Mutating a nanobody against a bacterial rhodanese domain-containing protein

The starting design was a 112-residue nanobody set against a largely helical, arginine-rich face of its target, a bacterial rhodanese domain-containing protein.

Target: MITDRPVSLSGDPSETTTVRRIAWRRWLVRGFWLFALIGAVVLPDLFFQQQDSGTGDALARLEAQLKDRYSFSHIDPSSVDRLRNGEGGVVIFDVRQPEEYAVSHLPDAIRIDPDISNLDFLARYGAMVADRQALFYCTVGRRSSRLIARLEKPLAAAGTTLHNLSGGIFRWHSVGGDLVTIDGQPTDRVHPYNDQVRALMPDTERQP

Starting nanobody: EVQLVESGGGLVQAGGSLRLSCVASGITISGKIMAWYRQPPGNERDWVATISGGSTNYADSVKGRFTVSRDNAKNTLYLQMNSLEPEDTATYYCWDALDDIWGQGTLVTVSS

Structure prediction before any mutation:
């Protein structure tokens, strides 16, 4: 009797079902679709819906590629408040330019230049983050990941636990994370500082 | 060491077509997130199209007229531009999202 046959564990629920609900939509191509409807109407919605389902957005793919390149901790937006409210809290660094930070930033985030030297960082913030957790973010996680990679060894010696915010402030904003202006006022705006963000977001997540 | 080099720009009349190429060296573009941008004269750089794995996405202003594709064997990204309009006049850049690498650009001028 074959009793030791490997049982399929291949039910990956996140891949197979989350976006597989049949949602017949004519999003993004309503204008273009009207022309196509006139020309060759028969199947378009069904194929379009099927092409949308199961495909991650470009930002999600970038997040995955950064996690693959950099072995340090990358955390999702859903974990930030837990980290913030846990024992010892977390120091949050905004790794963006001043004009980006001024539009909005995570509450209590400290802005630092993406190009800050290791020595300058340690001189200004080394004691602040010693034996604590530090969260770094930028627009989409690229600049912050490069900075963490430089700081990893010297801050490990100080007992600092380093985290990158996966998907940066844009992923944070897309899931409804809190943002404040320079004056501490709530806002739902995010600076689209470089055009690169537009390339990474689905149309439904892009800001005008 | 890593380079993106655009080519195929030039002068074309409105309604015409043009294909841009972006040859990559020092990296393999297969499976990577690549995009085309354009910078109209005197304006900011605007996103045009993205290819990510097998998926493509386009700015509304070019949707239906432009097609991004890649040839992994030639390590080359393409932008097929049809039904060109004068407002498509710009310097076109290719971009590698993971490493944040830009090409030098190729100028497209669409006349009358």
């Amino acid at each position: 009797m074959i009793t030791d046959r490997p049982v399929s564990l291949s039910g990956d629920p996140s891949e197979t079902t989350t976006v597989r609900r049949i949602a017949w939509r004519r999003w993004l191509v309503r204008g273009f679709w009207l022309f196509a409807l006139i020309g060759a109407v028969v199947l378009p919605d069904l194929f379009f819906q099927q092409q949308d389902s199961g495909t991650g957005d470009a930002l999600a793919r970038l997040e995955a590629q950064l996690k693959d390149r950099y072995s340090f901790s990358h955390i999702d937006p859903s974990s930030v408040d837990r980290l913030r409210n846990g024992e010892g809290g977390v120091v949050i660094f905004d790794v963006r330019q001043p004009e980006e930070y001024a539009v909005s930033h995570l509450p209590d985030a400290i802005r630092i230049d993406p190009d800050i030297s290791n020595l300058d960082f340690l001189a200004r913030y080394g004691a602040m983050v010693a034996d604590r957790q530090a969260l770094f973010y930028c627009t989409v996680g690229r600049r912050s990941s490069r900075l963490i990679a430089r700081l990893e060894k010297p801050l490990a010696a100080a007992g600092t636990t380093l985290h990158n915010l996966s998907g940066g402030i844009f992923r944070w904003h897309s899931v409804g994370g809190d943002l404040v202006t320079i004056d501490g006022q709530p806002t739902d705006r995010v600076h689209p500082y470089n055009d690169q963000v537009r390339a990474l977001m689905p149309d439904t997540e892009r800001q005008p | 060491e890593v380079q993106l080099v655009e080519s195929g720009g030039g002068l074309v009349q409105a309604g015409g077509s043009l294909r841009l190429s972006c040859v990559a060296s020092g990296i393999t573009i297969s499976g990577k997130i690549m995009a085309w941008y354009r910078q109209p004269p005197g304006n900011e750089r605007d996103w045009v199209a993205t290819i990510s794995g097998g998926s493509t996405n386009y700015a509304d202003s070019v949707k239906g007229r432009f097609t991004v594709s890649r040839d992994n064997a030639k390590n080359t990204l393409y932008l097929q531009m049809n039904s060109l309009e004068p407002e498509d006049t710009a310097t076109y850049y290719c971009w590698d999202a993971l490493d944040d690498i830009w090409g030098q650009g190729t100028l497209v001028t669409v006349s009358s």

Numbering runs sequentially along each chain, not by an antibody scheme. All structures and binding effects described here were predicted by computation, not measured.

In CDR3, Leu98 lay against target Leu62, Gln65, Leu66 and Arg69, while Asp99 and Asp100 formed salt bridges with target Arg69 and Arg142, respectively. Ile33 of CDR1 rested on target Arg61 and Leu62, and Lys32 sat near the like charge of target Arg69. The nanobody's Tyr37, Trp47, Thr50 and Trp95 gathered around target Ala199. Each step was built on and compared with the baseline, the best design up to that point.

1. Ser52Thr + Gly53Pro + Asp99Gln was predicted to diminish binding sharply. In CDR2, Ser52 had hydrogen-bonded to target Arg61 and Gly53 had grazed it, while Asp99 had paired with target Arg69. The variant had no reliable placement, so its contacts could not be read, and it was set aside.

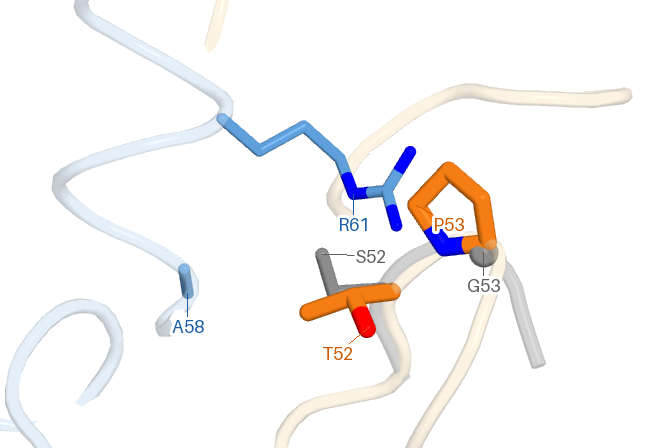
Ser52Thr and Gly53Pro overlaid on the earlier pose near target Ala58 and Arg61, with old side chains gray, new ones orange and target residues blue. Dashes in these pictures mark polar contacts in a single prediction; a bond that most other predictions lack is treated as absent in the text.

2. Gly53Pro + Asp99Gln was expected to hurt binding badly and was also dropped. Keeping Ser52 did not yield a dependable pose. Neutral glutamine cannot replace the salt bridge to target Arg69, and proline restricts the backbone; either may have mattered in this setting.

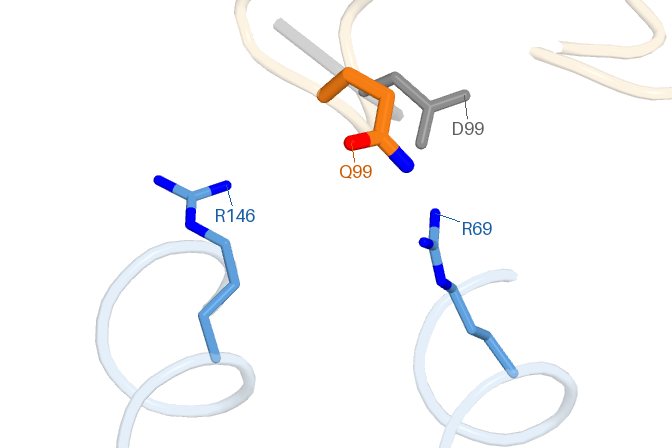
Asp99Gln with target Arg69 and Arg146.

3. Ile33Met + Ser52Asp + Ser55Val was predicted to impair binding severely. Ile33 had leaned on target Arg61 and Leu62, and CDR2's Ser55 had brushed target Thr55. Although Asp52 might seem a natural partner for target Arg61, no convincing complex emerged, and the baseline stood.

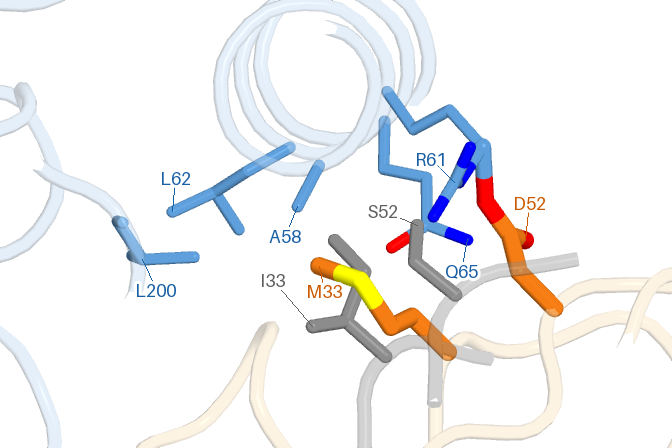
Ile33Met and Ser52Asp near target Arg61, Leu62 and Gln65.

4. With Ile33Asp + Ser55Val + Asn57Phe, predicted binding diminished greatly, and the pose was too uncertain to interpret. Ser55 and Asn57 of CDR2 had only skimmed the target, so a charge at position 33, beside the nonpolar target Leu62, was the more obvious suspect. Nothing was kept.

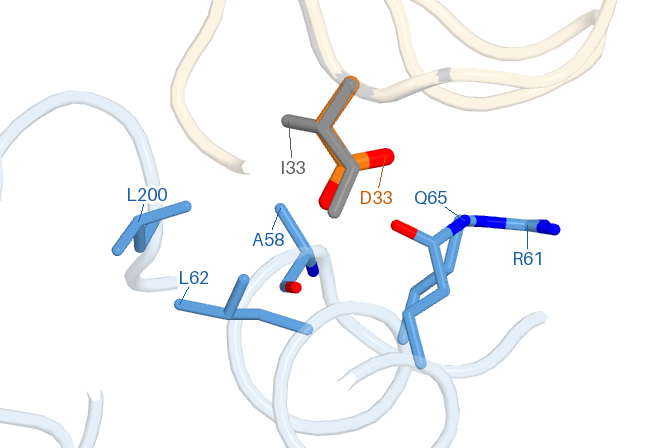
Ile33Asp overlaid on the earlier pose near target Arg61, Leu62 and Leu200.

5. Gly53Pro + Trp95Asp + Asp99Gln was predicted to boost binding greatly and became the baseline. Trp95 had rested on target Gln196 and Ala199, whereas Asp95 made no lasting contact. The nanobody shifted, bringing Pro53 against target Arg61. Gln99 gave up the salt bridge to target Arg69 but kept the backbone hydrogen bond to Arg146, lay against Arg142 and hydrogen-bonded to Gln196.

   In CDR1, the backbones of Gly31 and Ile33 gained hydrogen bonds to target Arg61 and Gln65, respectively, and Lys32 left target Arg69 to rest on Gln65. Framework Tyr37 lost its hold on target Asp195. Only Trp95Asp separated this variant from step 2, so it made the difference alongside the other two mutations, perhaps because removing the bulky ring let the nanobody reseat.

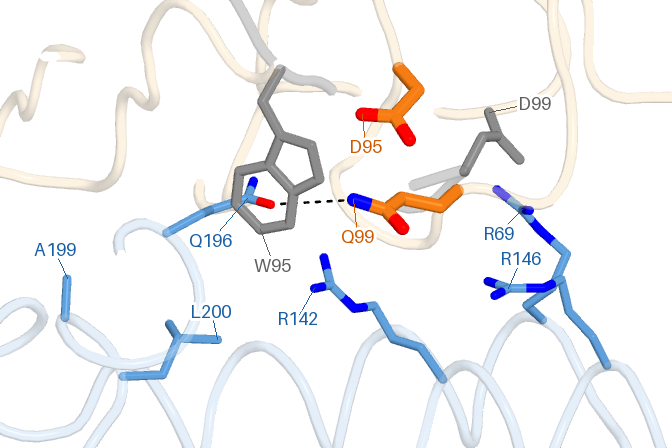
Asp99Gln and Trp95Asp among target Arg69, Arg142, Arg146, Gln196 and Ala199.

6. Gly54Ser + Leu98Asp was expected to hurt binding heavily, and no trustworthy pose was found. Gly54 in CDR2 had made no consistent contact, but Leu98 had nestled against target Gln65, Leu66 and Arg69. A carboxylate probably could not replace that nonpolar fit, even beside an arginine. Both mutations were discarded.

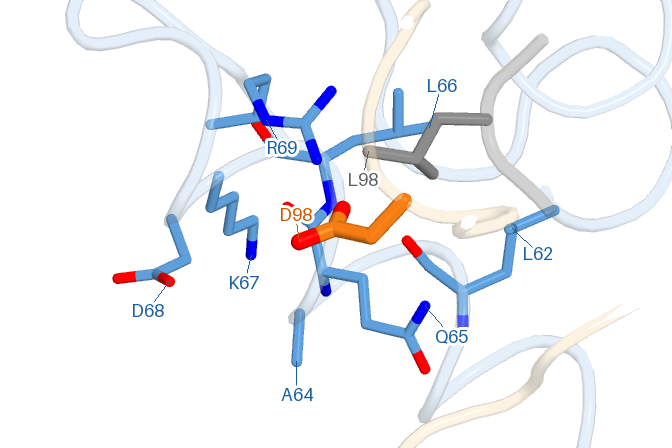
Leu98Asp overlaid on the earlier pose beside target Gln65, Leu66 and Arg69.

7. Ser52Thr + Ser55Thr was predicted to improve binding, and both mutations were carried forward. Neither serine had been in regular contact; Thr52 now grazed target Leu200 and Thr55 remained free. As the pose shifted, Ile33 reached target Leu200, while Tyr37 and Gln99 stopped resting on target Gln196 and Arg142, respectively. The branched threonines may have helped indirectly by shaping CDR2.

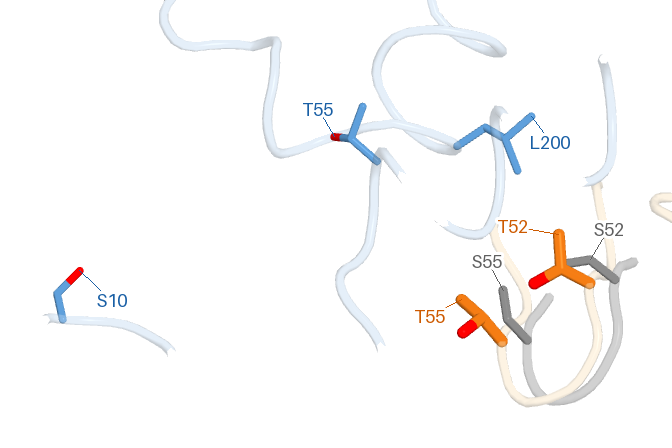
Ser55Thr and Ser52Thr with target Ser10, Thr55 and Leu200.

8. For Ala97Tyr + Ile101Ser, both in CDR3, the prediction was greatly impaired binding. Tyr97 kept alanine's backbone hydrogen bond to target Arg142 and added side-chain contact with target Leu62, Arg142, Gln196 and Leu200. Ser101, however, lost isoleucine's contact with target Arg69. That loss, or crowding by the ring, may have outweighed the gains, and the pair was dropped.

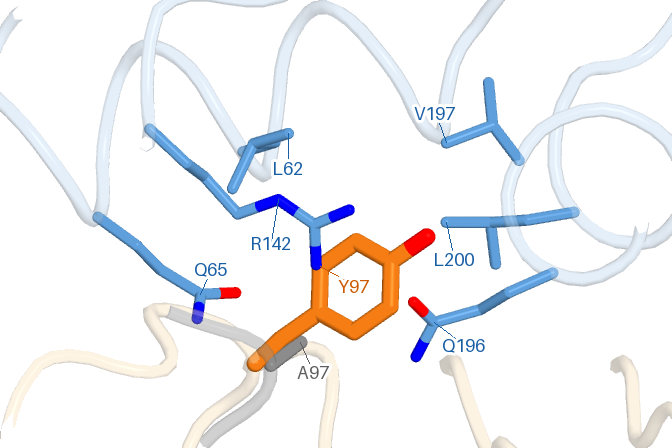
Ala97Tyr among target Leu62, Arg142, Gln196 and Leu200.

9. Ile33Asp + Pro53Gly + Ala97Val was predicted to diminish binding steeply and was not kept. Ile33 had been seated among target Ala58, Arg61, Leu62 and Leu200, with Pro53 also against Arg61. Giving up those nonpolar contacts could explain the lack of a credible pose, though enlarging Ala97 may have contributed.

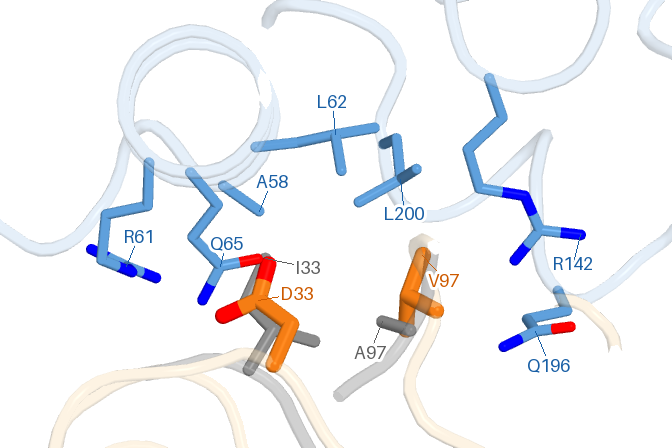
Ile33Asp and Ala97Val near target Arg61, Leu62, Arg142 and Leu200.

10. Pro53Gly + Gln99Asp, which restored two starting residues, was expected to hurt binding greatly. The pose moved, Thr52 met target Ala58, and Gly53 only skimmed target Arg61. Asp99 held the backbone bond to target Arg146 but lost the hydrogen bond to Gln196 without recovering its old salt bridge. Asp95 evidently needed at least one of its companions from step 5, and both stayed.

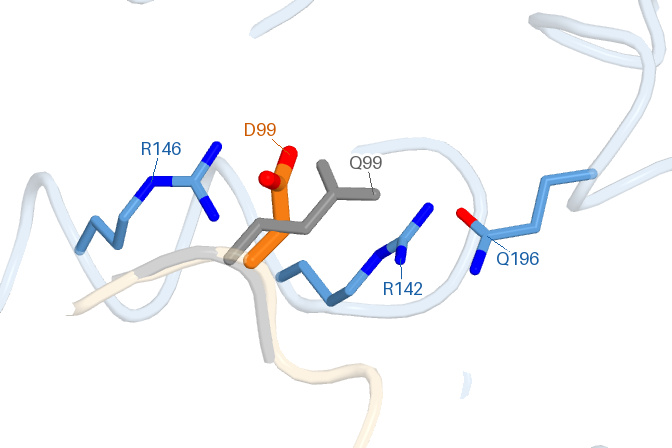
Gln99Asp with target Arg142, Arg146 and Gln196.

11. Gly31Lys + Ile101Phe was predicted to impair binding strongly. Lys31 lost glycine's backbone hydrogen bond and merely brushed target Arg61, possibly repelled by its charge. Phe101 did not keep isoleucine's contact with target Arg69, and the shifted pose took Ile33 off target Leu200. The baseline held.

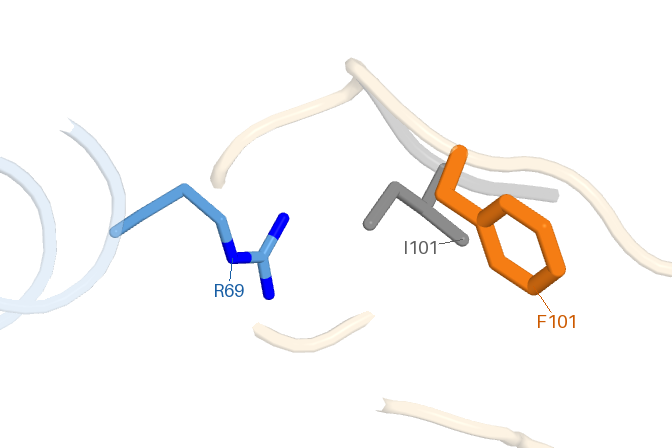
Ile101Phe with target Arg69.

12. Predicted binding diminished greatly with Ile33Phe + Thr50Ser + Asn57Gln, which was set aside. Phe33 retained the backbone bond to target Gln65 and contact with Leu200 but lost Ala58, Arg61 and Leu62, suggesting a poor fit for the ring. In CDR2, Ser50 lost threonine's hydrogen bond to target Gln196, while Gln57 lay on target Ala199 as asparagine had. The shift also pulled Ile101 off target Arg69.

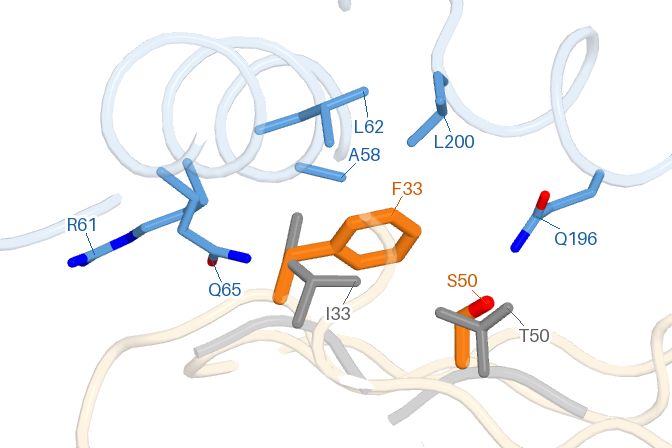
Ile33Phe and Thr50Ser near target Arg61, Leu62, Gln196 and Leu200.

13. Gly31Asp + Asn57Arg + Gln99Arg was expected to hurt binding severely and gave no dependable placement. The original residues had engaged target Arg61, Ala199 and Gln196, respectively. Arg99 would have brought positive charge close to target Arg142 and Arg146, a plausible but unproven cause. None of the three was retained.

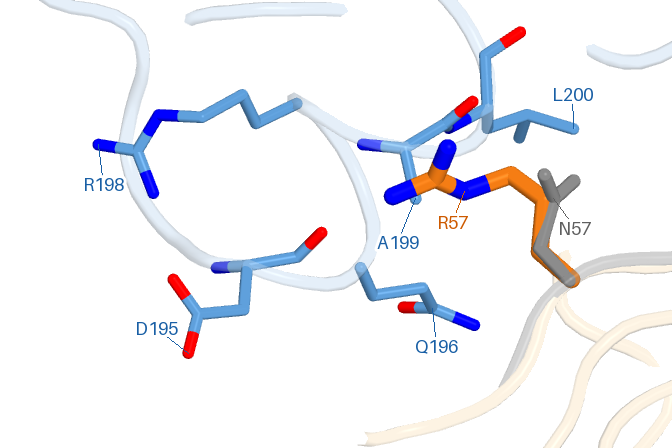
Asn57Arg overlaid on the earlier pose near target Asp195, Arg198 and Ala199.

14. Ala97Val + Leu98Ser was predicted to diminish binding drastically, leaving the baseline unchanged and the variant's pose unresolved. Serine is probably too small and polar to cover target Gln65, Leu66 and Arg69 as leucine had. Valine's branching may also have disturbed the backbone bond from position 97 to target Arg142.

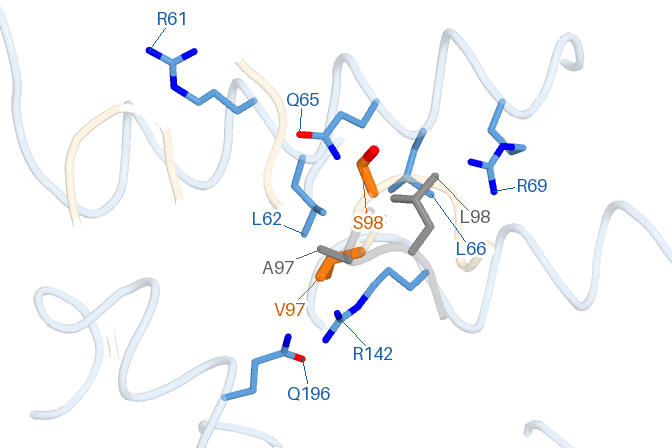
Leu98Ser and Ala97Val overlaid on the earlier pose near target Gln65, Leu66, Arg69 and Arg142.

15. Gly31Arg + Ile33Arg + Thr50Leu was predicted to impair binding greatly and was discarded. No convincing pose remained. Both arginines replaced residues that had contacted target Arg61, inviting repulsion, and leucine lacked the hydroxyl with which Thr50 could bond to target Gln196.

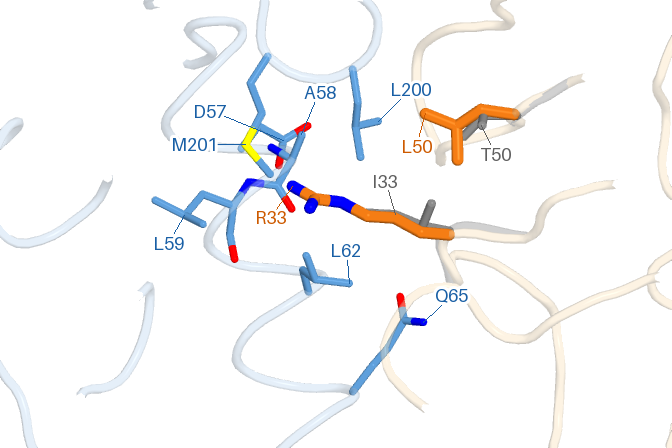
Ile33Arg and Thr50Leu overlaid on the earlier pose near target Ala58, Leu62 and Leu200.

16. Pro53Val + Leu98Phe was expected to hurt binding considerably, although both new residues kept their predecessors' partners: target Arg61 for Val53, and target Gln65, Leu66, Arg69 and Arg146 for Phe98. The nanobody shifted, Ile33 left target Leu200, and Gln99 lost its backbone bond to target Arg146. The cost seemed to fall elsewhere in the interface, and neither mutation was adopted.

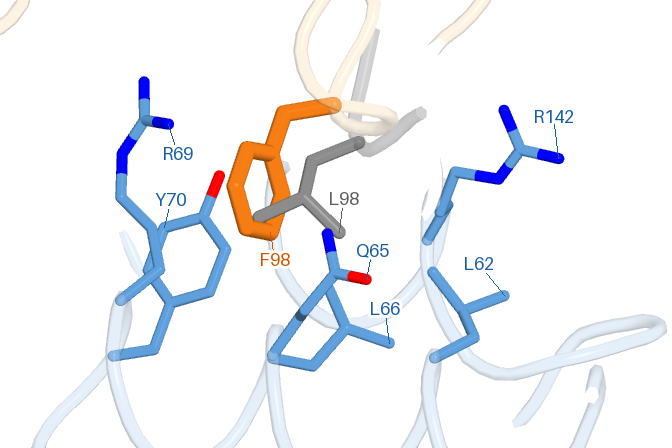
Leu98Phe among target Leu62, Gln65, Leu66 and Arg69.

17. Ile33Met + Ala97Val + Gln99Asp was predicted to diminish binding sharply and was dropped. The mutations altered residues that had engaged target Leu62, Arg142 and Gln196, respectively. Each had appeared in an earlier unfavorable combination, but without a reliable pose their shares could not be separated.

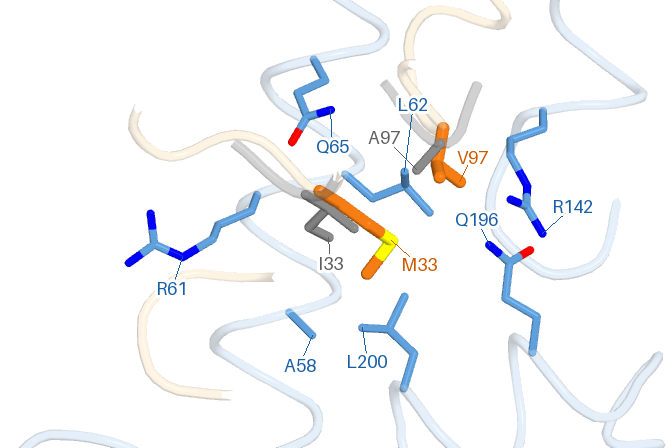
Ile33Met and Ala97Val overlaid on the earlier pose near target Leu62, Arg142 and Leu200.

The best design came from step 7 and carried Ser52Thr + Gly53Pro + Ser55Thr + Trp95Asp + Asp99Gln. It was predicted to bind far better than the start, with a confidently modelled interface.

Final nanobody: EVQLVESGGGLVQAGGSLRLSCVASGITISGKIMAWYRQPPGNERDWVATITPGTTNYADSVKGRFTVSRDNAKNTLYLQMNSLEPEDTATYYCDDALQDIWGQGTLVTVSS

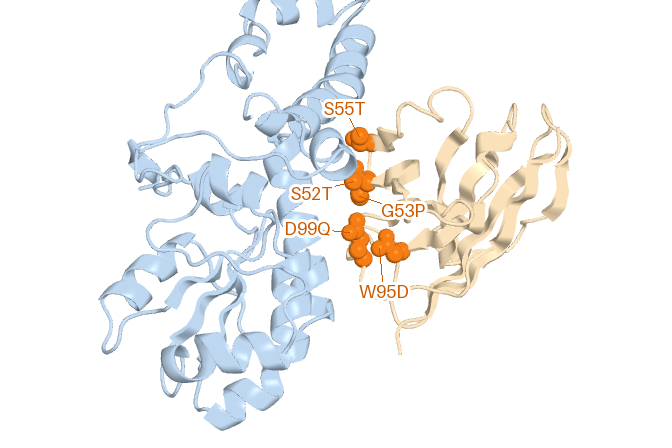
The final complex, with the target pale blue, the nanobody pale orange and side chains that differ from the start as orange spheres.

The predictions favored branched aliphatic side chains at the nanobody's main nonpolar contacts: Ile33 among target Ala58, Arg61, Leu62 and Leu200, Leu98 against target Gln65, Leu66 and Arg69, and Ile101 beside that same arginine. Around them, they favored Asp96 and Asp100 forming salt bridges with target Arg69, and neutral polar groups on Tyr37, Thr50 and Gln99 hydrogen-bonding to target Gln196. Small Gly31 and Ala97 supplied backbone bonds to target Arg61 and Arg142, respectively, while Trp47 and Asn57 covered target Ala199. Aspartate was preferred to tryptophan at position 95 when Pro53 and Gln99 accompanied it, and the threonines at 52 and 55 helped as a pair.

The predictions disfavored charges or aromatic rings at nanobody positions 33 and 98, larger residues at 31 and 97, and added positive charge near the target's arginines. Because mutations always came in groups, these preferences are inferences from combinations.